# Fitting a nanobody to a MarR family regulator

The surface this nanobody covers is mostly helical, a stretch of hydrophobic side chains interspersed with charged ones. It belongs to a DNA-binding MarR family transcriptional regulator from Alphaproteobacteria.

Target sequence: MSETGALPWDNPRFRNWIALVRAEKAVVRALTRELAALDLKIGQLDVMMNIFRHPGMSQHEVARKLLVGRSNITMLVPQLETQGLVRREGDPKDKRIIRLYLTDTGTQKLMEALKVYTQLLDKVMAQSTPAQCDALGDQMRRIEQMLDTGED

Starting nanobody: QVQLQESGGGLVQPGSSLRLSCAASGFTFFKFFMHWVRQAPGKGPEWVSIISSKGDRKNYATSVKGRFSISRDNPSKTLYLQMNSLRPEDSAVYYCARMVFVGLGGVLLGFLDYRGQGTQVTVSS

Folding the sequences together gives this model.
Amino acid sequence: MSETGALPWDNPRFRNWIALVRAEKAVVRALTRELAALDLKIGQLDVMMNIFRHPGMSQHEVARKLLVGRSNITMLVPQLETQGLVRREGDPKDKRIIRLYLTDTGTQKLMEALKVYTQLLDKVMAQSTPAQCDALGDQMRRIEQMLDTGED
Amino acid sequence: QVQLQESGGGLVQPGSSLRLSCAASGFTFFKFFMHWVRQAPGKGPEWVSIISSKGDRKNYATSVKGRFSISRDNPSKTLYLQMNSLRPEDSAVYYCARMVFVGLGGVLLGFLDYRGQGTQVTVSS
Repeated sequence: MSETGALPWDNPRFRNWIALVRAEKAVVRALTRELAALDLKIGQLDVMMNIFRHPGMSQHEVARKLLVGRSNITMLVPQLETQGLVRREGDPKDKRIIRLYLTDTGTQKLMEALKVYTQLLDKVMAQSTPAQCDALGDQMRRIEQMLDTGED
Repeated sequence: QVQLQESGGGLVQPGSSLRLSCAASGFTFFKFFMHWVRQAPGKGPEWVSIISSKGDRKNYATSVKGRFSISRDNPSKTLYLQMNSLRPEDSAVYYCARMVFVGLGGVLLGFLDYRGQGTQVTVSS
């Protein structure tokens, strides 16, 4: 007779997975707090990063790529425009299409945010030895490679 | 293996020009945004310039806008920084970096991936 049988959540591999998920969520909460000091919401960062990666995306295309929430685009873009971080331009060939770009101010704000979240992650990682970080990284990369669908 | 090799720095007088180069290997260069970042002694890293993967979008820090020009040659996998009208405050080690985009907790983030030794630029007054 086992003391609880083979309960799935007693498996160390399952508990490690739960720890991973919870750590990621804790990092995102901390990021949200740090961005608030820059007067920047996490959803605004997501929009800005997508536009930065693909300048001239339409508002519809950005909404499709938003990881946080597609329904928020109609609120987030005007906020960013009012803050002078994003600008809209009509497409030269079809004025019904509105294309989104970061302003110079928006790009500089994005680089401030990059500095902030890089510093946050550096602080978090400073509590682990290089060997601990390597071991964790090796396992995470192994999981990614096993499940990767070949998105080259 | 990802490699980035910076070159072209040197000791120059104020008002001089220099052209920095960054040779890239070990990754699909034309798919990545590239950056120049500099670090002066006792200071944190300062981004200098960004260029899109196709080279059609360029951005500069306000401190260098109008004086520096970023460019890339995708066939030769080389990134450049033309630095004109150099000032003593431009003195730093200059690094190139690729930007890696990842989703974290439902948010797209960019990270700067540094691999090289950097190249020293010294502008003596």

Every structure and binding effect here is computed, not measured. Each mutant is built on, and compared with, the best design so far, called the baseline. Mutations are always in the nanobody, whose binding loops are CDR1, CDR2 and CDR3. Numbering runs sequentially along each chain and follows no antibody scheme.

## CDR3 against the helices

Problem: What happens to binding if we go with leucine 104 to phenylalanine and glycine 110 to serine?

Solution: Predicted binding gets much weaker. In the baseline, Leu104 rests against the target's Glu24, and the Gly110 backbone hydrogen-bonds to the target's Tyr117. The mutant cannot be placed reliably on the target, so neither mutation can be singled out.

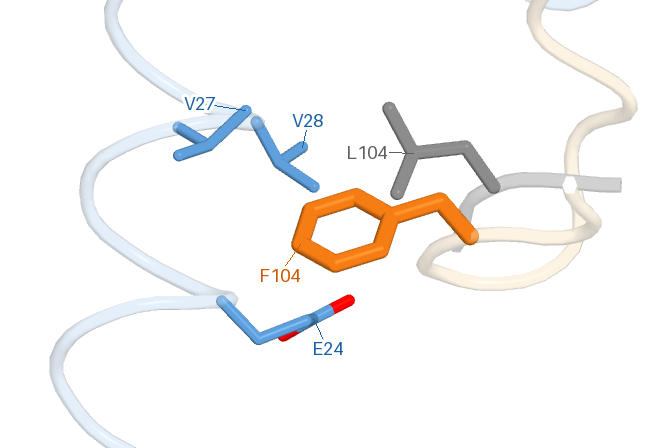
Leucine 104 to phenylalanine, with the old side chain in gray, the new one in orange, and target residues Glu24, Val27 and Val28 in blue. Each close-up shows one of several predicted models, with close polar atoms joined by dashes; the text follows the consensus of the predictions, so the two can differ.

Problem: In the model, do valine 107 to isoleucine and leucine 108 to aspartate tighten or loosen the complex?

Solution: They loosen the modelled complex greatly, leaving its arrangement uncertain. Val107 normally touches the target's Ile42, Leu45 and Asp46, while Leu108 lies against Met49 and Asn50 and makes a backbone hydrogen bond to Asp46. Placing another negative charge near Asp46 is a plausible cause.

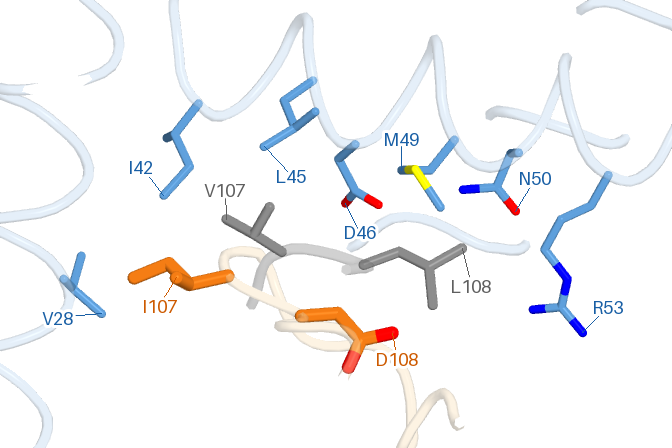
Valine 107 to isoleucine and leucine 108 to aspartate, near target Ile42, Leu45, Asp46, Met49 and Asn50.

Problem: Can I order valine 107 to proline with glycine 110 to methionine without worrying about losing binding?

Solution: No, predicted binding drops sharply, and no dependable structure emerges. Proline restricts the backbone and might distort the loop where Val107 meets the target's Ile42, but this pair alone cannot separate the mutations.

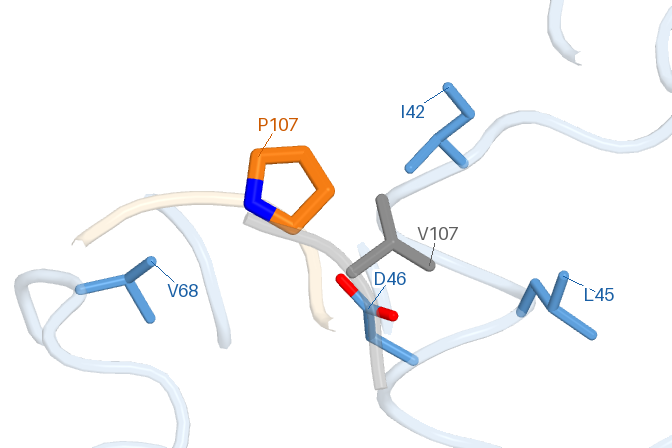
Valine 107 to proline, beside target Ile42, Leu45, Asp46 and Val68.

Problem: What happens with methionine 99 to glutamate and glycine 110 to proline?

Solution: Binding is predicted to weaken. Position 99 trades contact with the target's Phe52 for a salt bridge to Arg53. Pro110 reaches the target's Met49 and Leu114 but loses the hydrogen bond to Tyr117, consistent with proline lacking a backbone NH. Contacts also shift in CDR1 and CDR2, so the gains may not cover the wider disturbance.

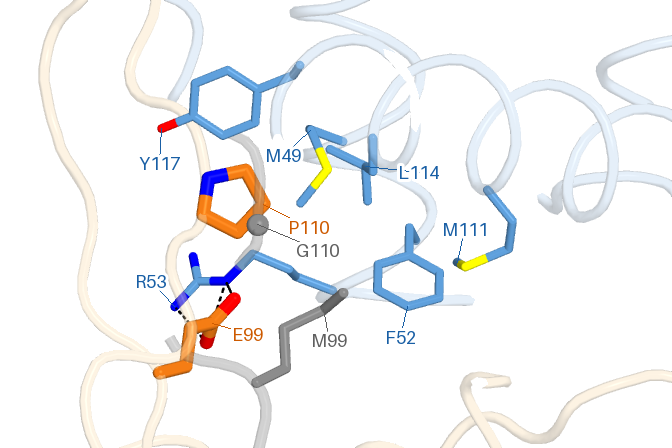
Glycine 110 to proline and methionine 99 to glutamate, with target Met49, Phe52, Arg53, Leu114 and Tyr117.

## CDR1 and CDR3 side by side

Problem: Do phenylalanine 33 to glutamate and glycine 106 to tyrosine tighten or loosen the modelled complex?

Solution: They loosen it severely in the model, with no trustworthy placement. Baseline Phe33 leans on the target's Phe52 and Arg53, and Gly106 shares a backbone hydrogen bond with the target's Val68. Losing the aromatic contact, crowding the loop, or both could be responsible.

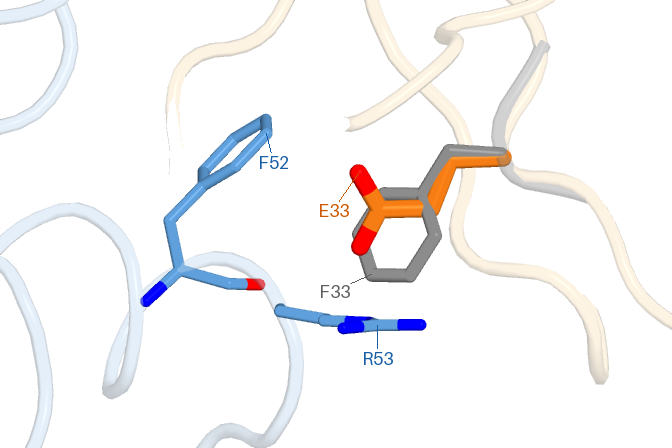
Phenylalanine 33 to glutamate, overlaid on the baseline pose beside target Phe52 and Arg53.

Problem: Can I order phenylalanine 33 to methionine with leucine 109 to aspartate and keep binding?

Solution: No, a large loss is predicted, and the mutant's position is unresolved. Leu109 ordinarily sits against the target's Leu31 and Tyr117. Burying a charge among such neighbors is usually costly, though removing the Phe33 ring may contribute too.

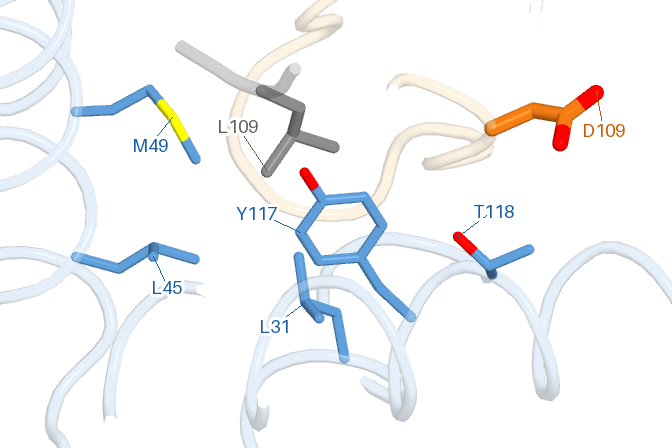
Leucine 109 to aspartate, overlaid on the baseline pose near target Leu31, Leu45 and Tyr117.

Problem: What happens if we choose glycine 106 to serine and leucine 109 to proline?

Solution: Computed binding gets far weaker, without a reliable complex to inspect. Both mutations reduce backbone freedom, and proline also removes the leucine that reaches the target's Leu31 and Tyr117. The loop may no longer match the surface.

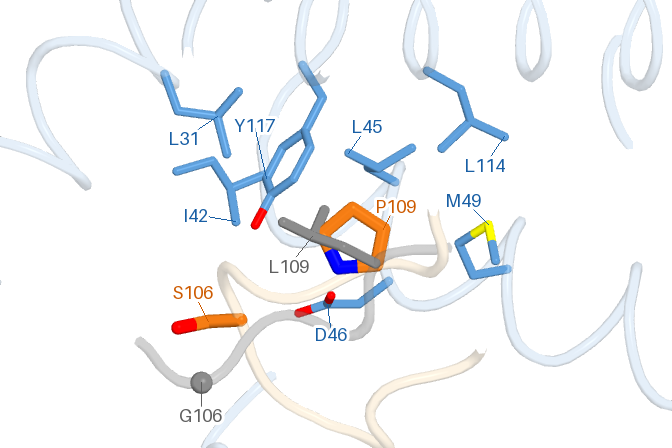
Leucine 109 to proline and glycine 106 to serine, with target Leu31, Leu45, Asp46 and Tyr117.

Problem: In the model, does phenylalanine 101 to tryptophan tighten or loosen the complex?

Solution: It loosens the modelled complex dramatically. Phe101 nestles against the target's Met49, Phe52 and Arg53. Tryptophan may be too large for that space, although the mutant yields no convincing structure to check.

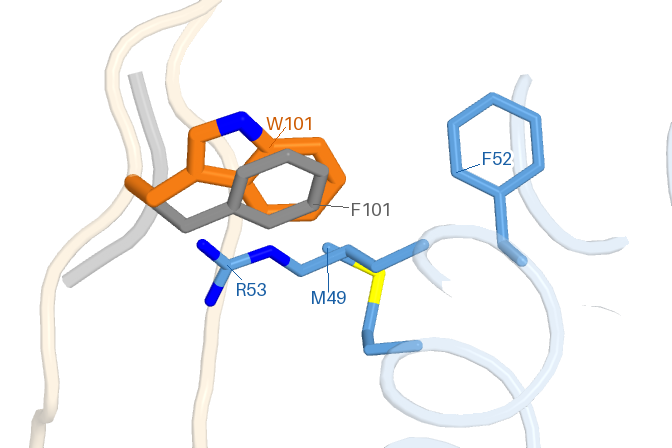
Phenylalanine 101 to tryptophan, against target Met49, Phe52 and Arg53.

Problem: Can I order phenylalanine 32 to tyrosine with glycine 103 to arginine without losing binding?

Solution: Yes, binding is predicted to improve, and both mutations join the baseline. Gly103 only grazes the target's Leu67, whereas Arg103 forms a salt bridge with Asp46 and a hydrogen bond to the backbone of the target's Lys65. Position 32 makes no consistent contact before or after, so arginine is the likelier contributor, though it is not tested alone.

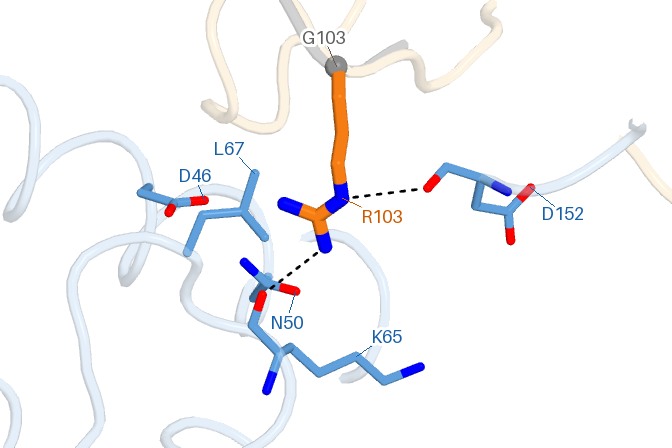
Glycine 103 to arginine, near target Asp46, Lys65 and Leu67.

Problem: What happens to binding with phenylalanine 33 to tryptophan?

Solution: It gets weaker in the prediction. Trp33 still touches the target's Phe52 and Arg53, but the nanobody's Met99 loses contact with Phe52. The larger ring may disturb the packing around it.

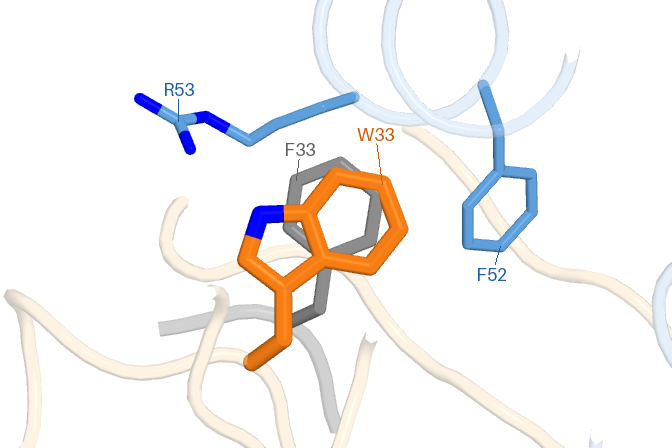
Phenylalanine 33 to tryptophan, beside target Phe52 and Arg53.

## The CDR2 edge and the CDR3 contacts

Problem: Does arginine 57 to lysine tighten or loosen the modelled complex?

Solution: Neither; predicted binding is roughly unchanged, and the baseline keeps arginine. Both long, positively charged side chains lie against Pro55 in a target loop, which may explain their similar behavior.

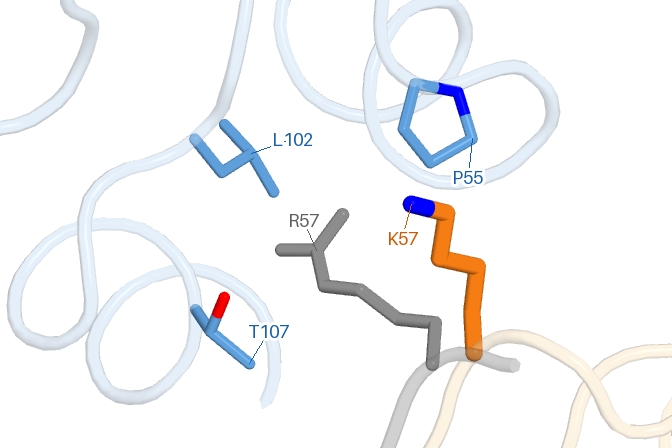
Arginine 57 to lysine, near target Pro55, Leu102 and Thr107.

Problem: Can I order leucine 104 to histidine without worrying about binding?

Solution: No, binding is expected to fall steeply. His104 keeps leucine's contact with the target's Glu24, reaches Val28, and hydrogen-bonds to Glu24 and Tyr117. Meanwhile, the nanobody's Gly110 loses its backbone hydrogen bond to Tyr117. The new interactions may be displacing a more valuable one.

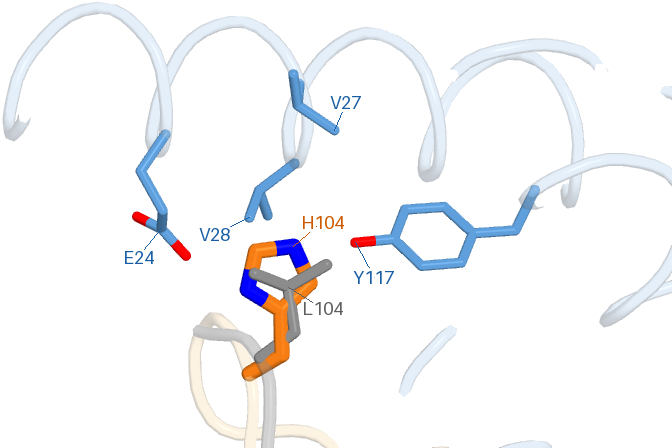
Leucine 104 to histidine, among target Glu24, Val27, Val28 and Tyr117.

Problem: What happens if we go with arginine 57 to histidine?

Solution: Predicted binding improves, and His57 enters the baseline. Like arginine and lysine, it touches the target's Pro55, so the contacts do not explain the gain. A compact, mostly neutral ring may suit proline better than a flexible, charged chain.

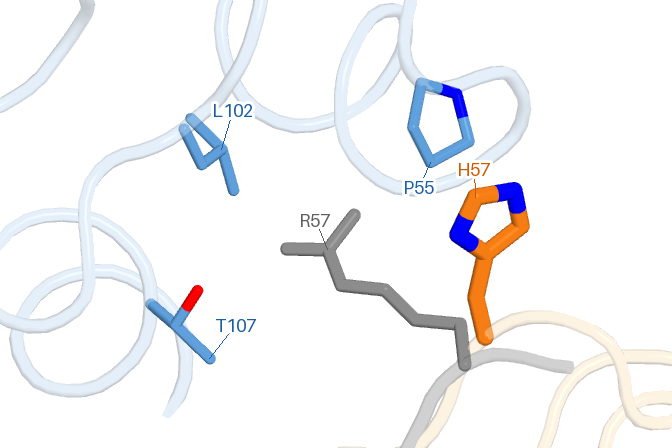
Arginine 57 to histidine, near target Pro55, Leu102 and Thr107.

Problem: In the model, does phenylalanine 101 to glutamate tighten or loosen the complex?

Solution: The computed complex becomes much looser. Glu101 forms a salt bridge with the target's Arg53 but gives up Met49 and Phe52. Together with the tryptophan result, this suggests that both hydrophobic character and size matter here.

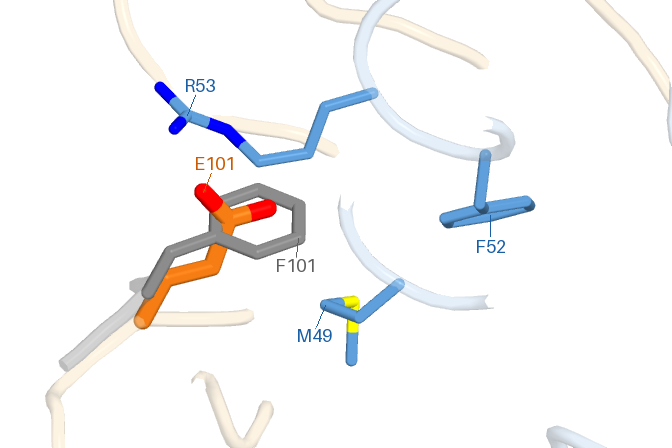
Phenylalanine 101 to glutamate, with target Met49, Phe52 and Arg53.

Problem: Can I order lysine 58 to alanine with glycine 110 to methionine and keep binding?

Solution: Yes, binding is expected to improve, and both mutations carry forward. Met110 keeps the backbone hydrogen bond to the target's Tyr117 while settling among its Met49, Phe52, Leu110, Met111 and Leu114. Filling this hydrophobic pocket plausibly outweighs the contacts lost by the nanobody's Trp47 and Met99. Position 58 has no lasting target contact either way, but a contribution cannot be excluded. The result also points to Pro107 as the likelier problem in the earlier Met110 mutant.

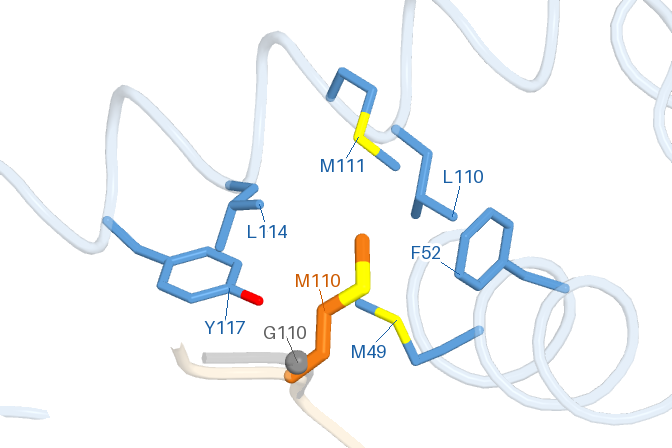
Glycine 110 to methionine, among target Met49, Phe52, Leu110, Met111, Leu114 and Tyr117.

## Around the middle of CDR3

Problem: What happens to binding with glycine 106 to leucine?

Solution: Modelled binding gets weaker. In this baseline, Gly106 only brushes the target's Asp46 and Val68. Leu106 rests against Val68, and the nanobody's Asn59 and Leu112 gain contacts, but its Leu109 slips off the target's Leu45. Glycine's flexibility may help seat the loop.

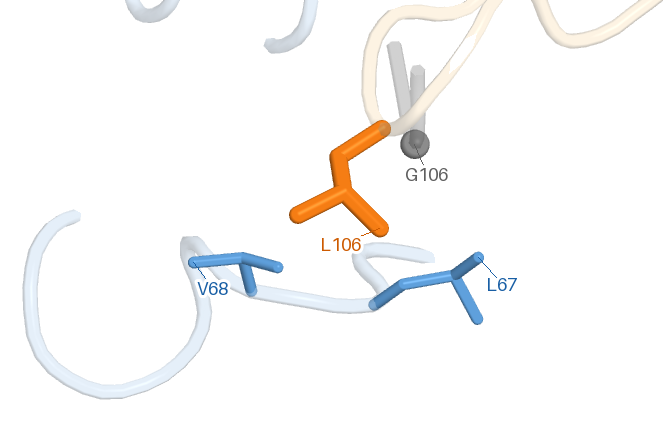
Glycine 106 to leucine, beside target Leu67 and Val68.

Problem: Do valine 107 to glutamine and phenylalanine 111 to tryptophan tighten or loosen the modelled complex?

Solution: They loosen it greatly in the model, leaving no clear binding position. Baseline Val107 meets the target's Ile42 and Asp46, and Phe111 meets Tyr117 and Leu121. Added polarity at the first site or added bulk at the second could spoil the fit.

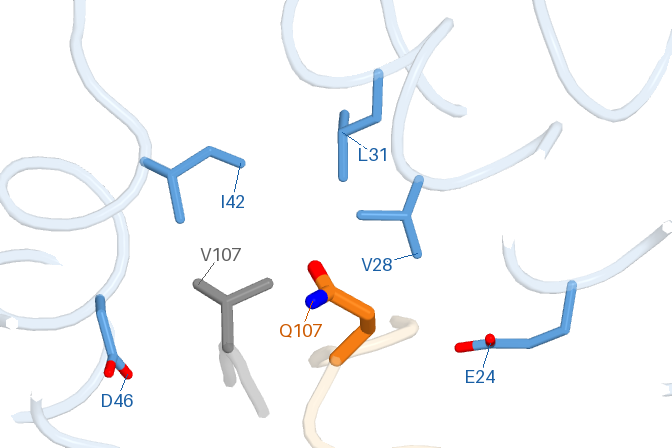
Valine 107 to glutamine, overlaid on the baseline pose near target Leu31, Ile42 and Asp46.

Problem: Can I order histidine 57 to glutamate with glycine 106 to methionine without losing binding?

Solution: No, predicted binding drops heavily, and the geometry is too uncertain to interpret. The pair removes the ring beside the target's Pro55 and replaces the flexible glycine near Val68. Either change could matter.

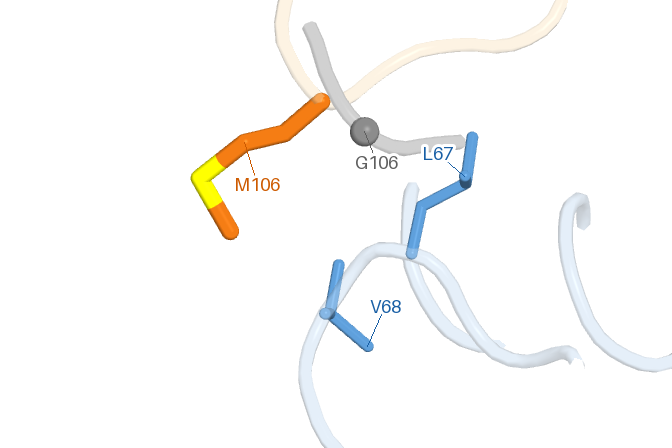
Glycine 106 to methionine, beside target Leu67 and Val68.

## The whole interface

The best design carries phenylalanine 32 to tyrosine, arginine 57 to histidine, lysine 58 to alanine, glycine 103 to arginine and glycine 110 to methionine. It is predicted to bind far better than the starting nanobody, with a confidently modelled interface.

Final nanobody: QVQLQESGGGLVQPGSSLRLSCAASGFTFFKYFMHWVRQAPGKGPEWVSIISSKGDHANYATSVKGRFSISRDNPSKTLYLQMNSLRPEDSAVYYCARMVFVRLGGVLLMFLDYRGQGTQVTVSS

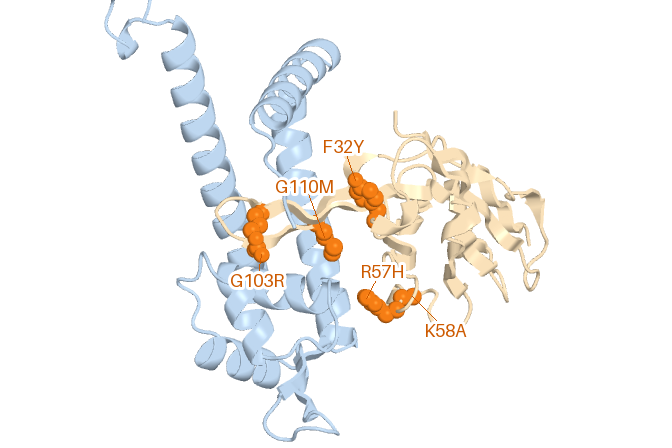
The final complex, with the target pale blue, the nanobody pale orange, and side chains that differ from the start as orange spheres.

The predictions favor a largely hydrophobic CDR3, with Phe101, Val107, Leu108, Leu109 and Phe111 spread across the target's helices and a flexible methionine at 110 filling the pocket beside the target's Met49 and Leu114. Polar anchors accompany this packing: Arg103 pairs with the target's Asp46, and the loop's backbone hydrogen-bonds to the target's Glu24, Asp46 and Tyr117. Outside CDR3, they favor phenylalanine at 33 against the target's Phe52, and histidine at 57 against its Pro55.

They disfavor tryptophan at nanobody positions 33 and 101, and histidine in place of Leu104. Every mutant that replaces Gly106, or puts proline or an acidic residue into CDR3, also fares worse, although most carry a second mutation. On this surface, the predictions favor adding contacts while preserving the main hydrophobic packing and the backbone hydrogen bond to the target's Tyr117.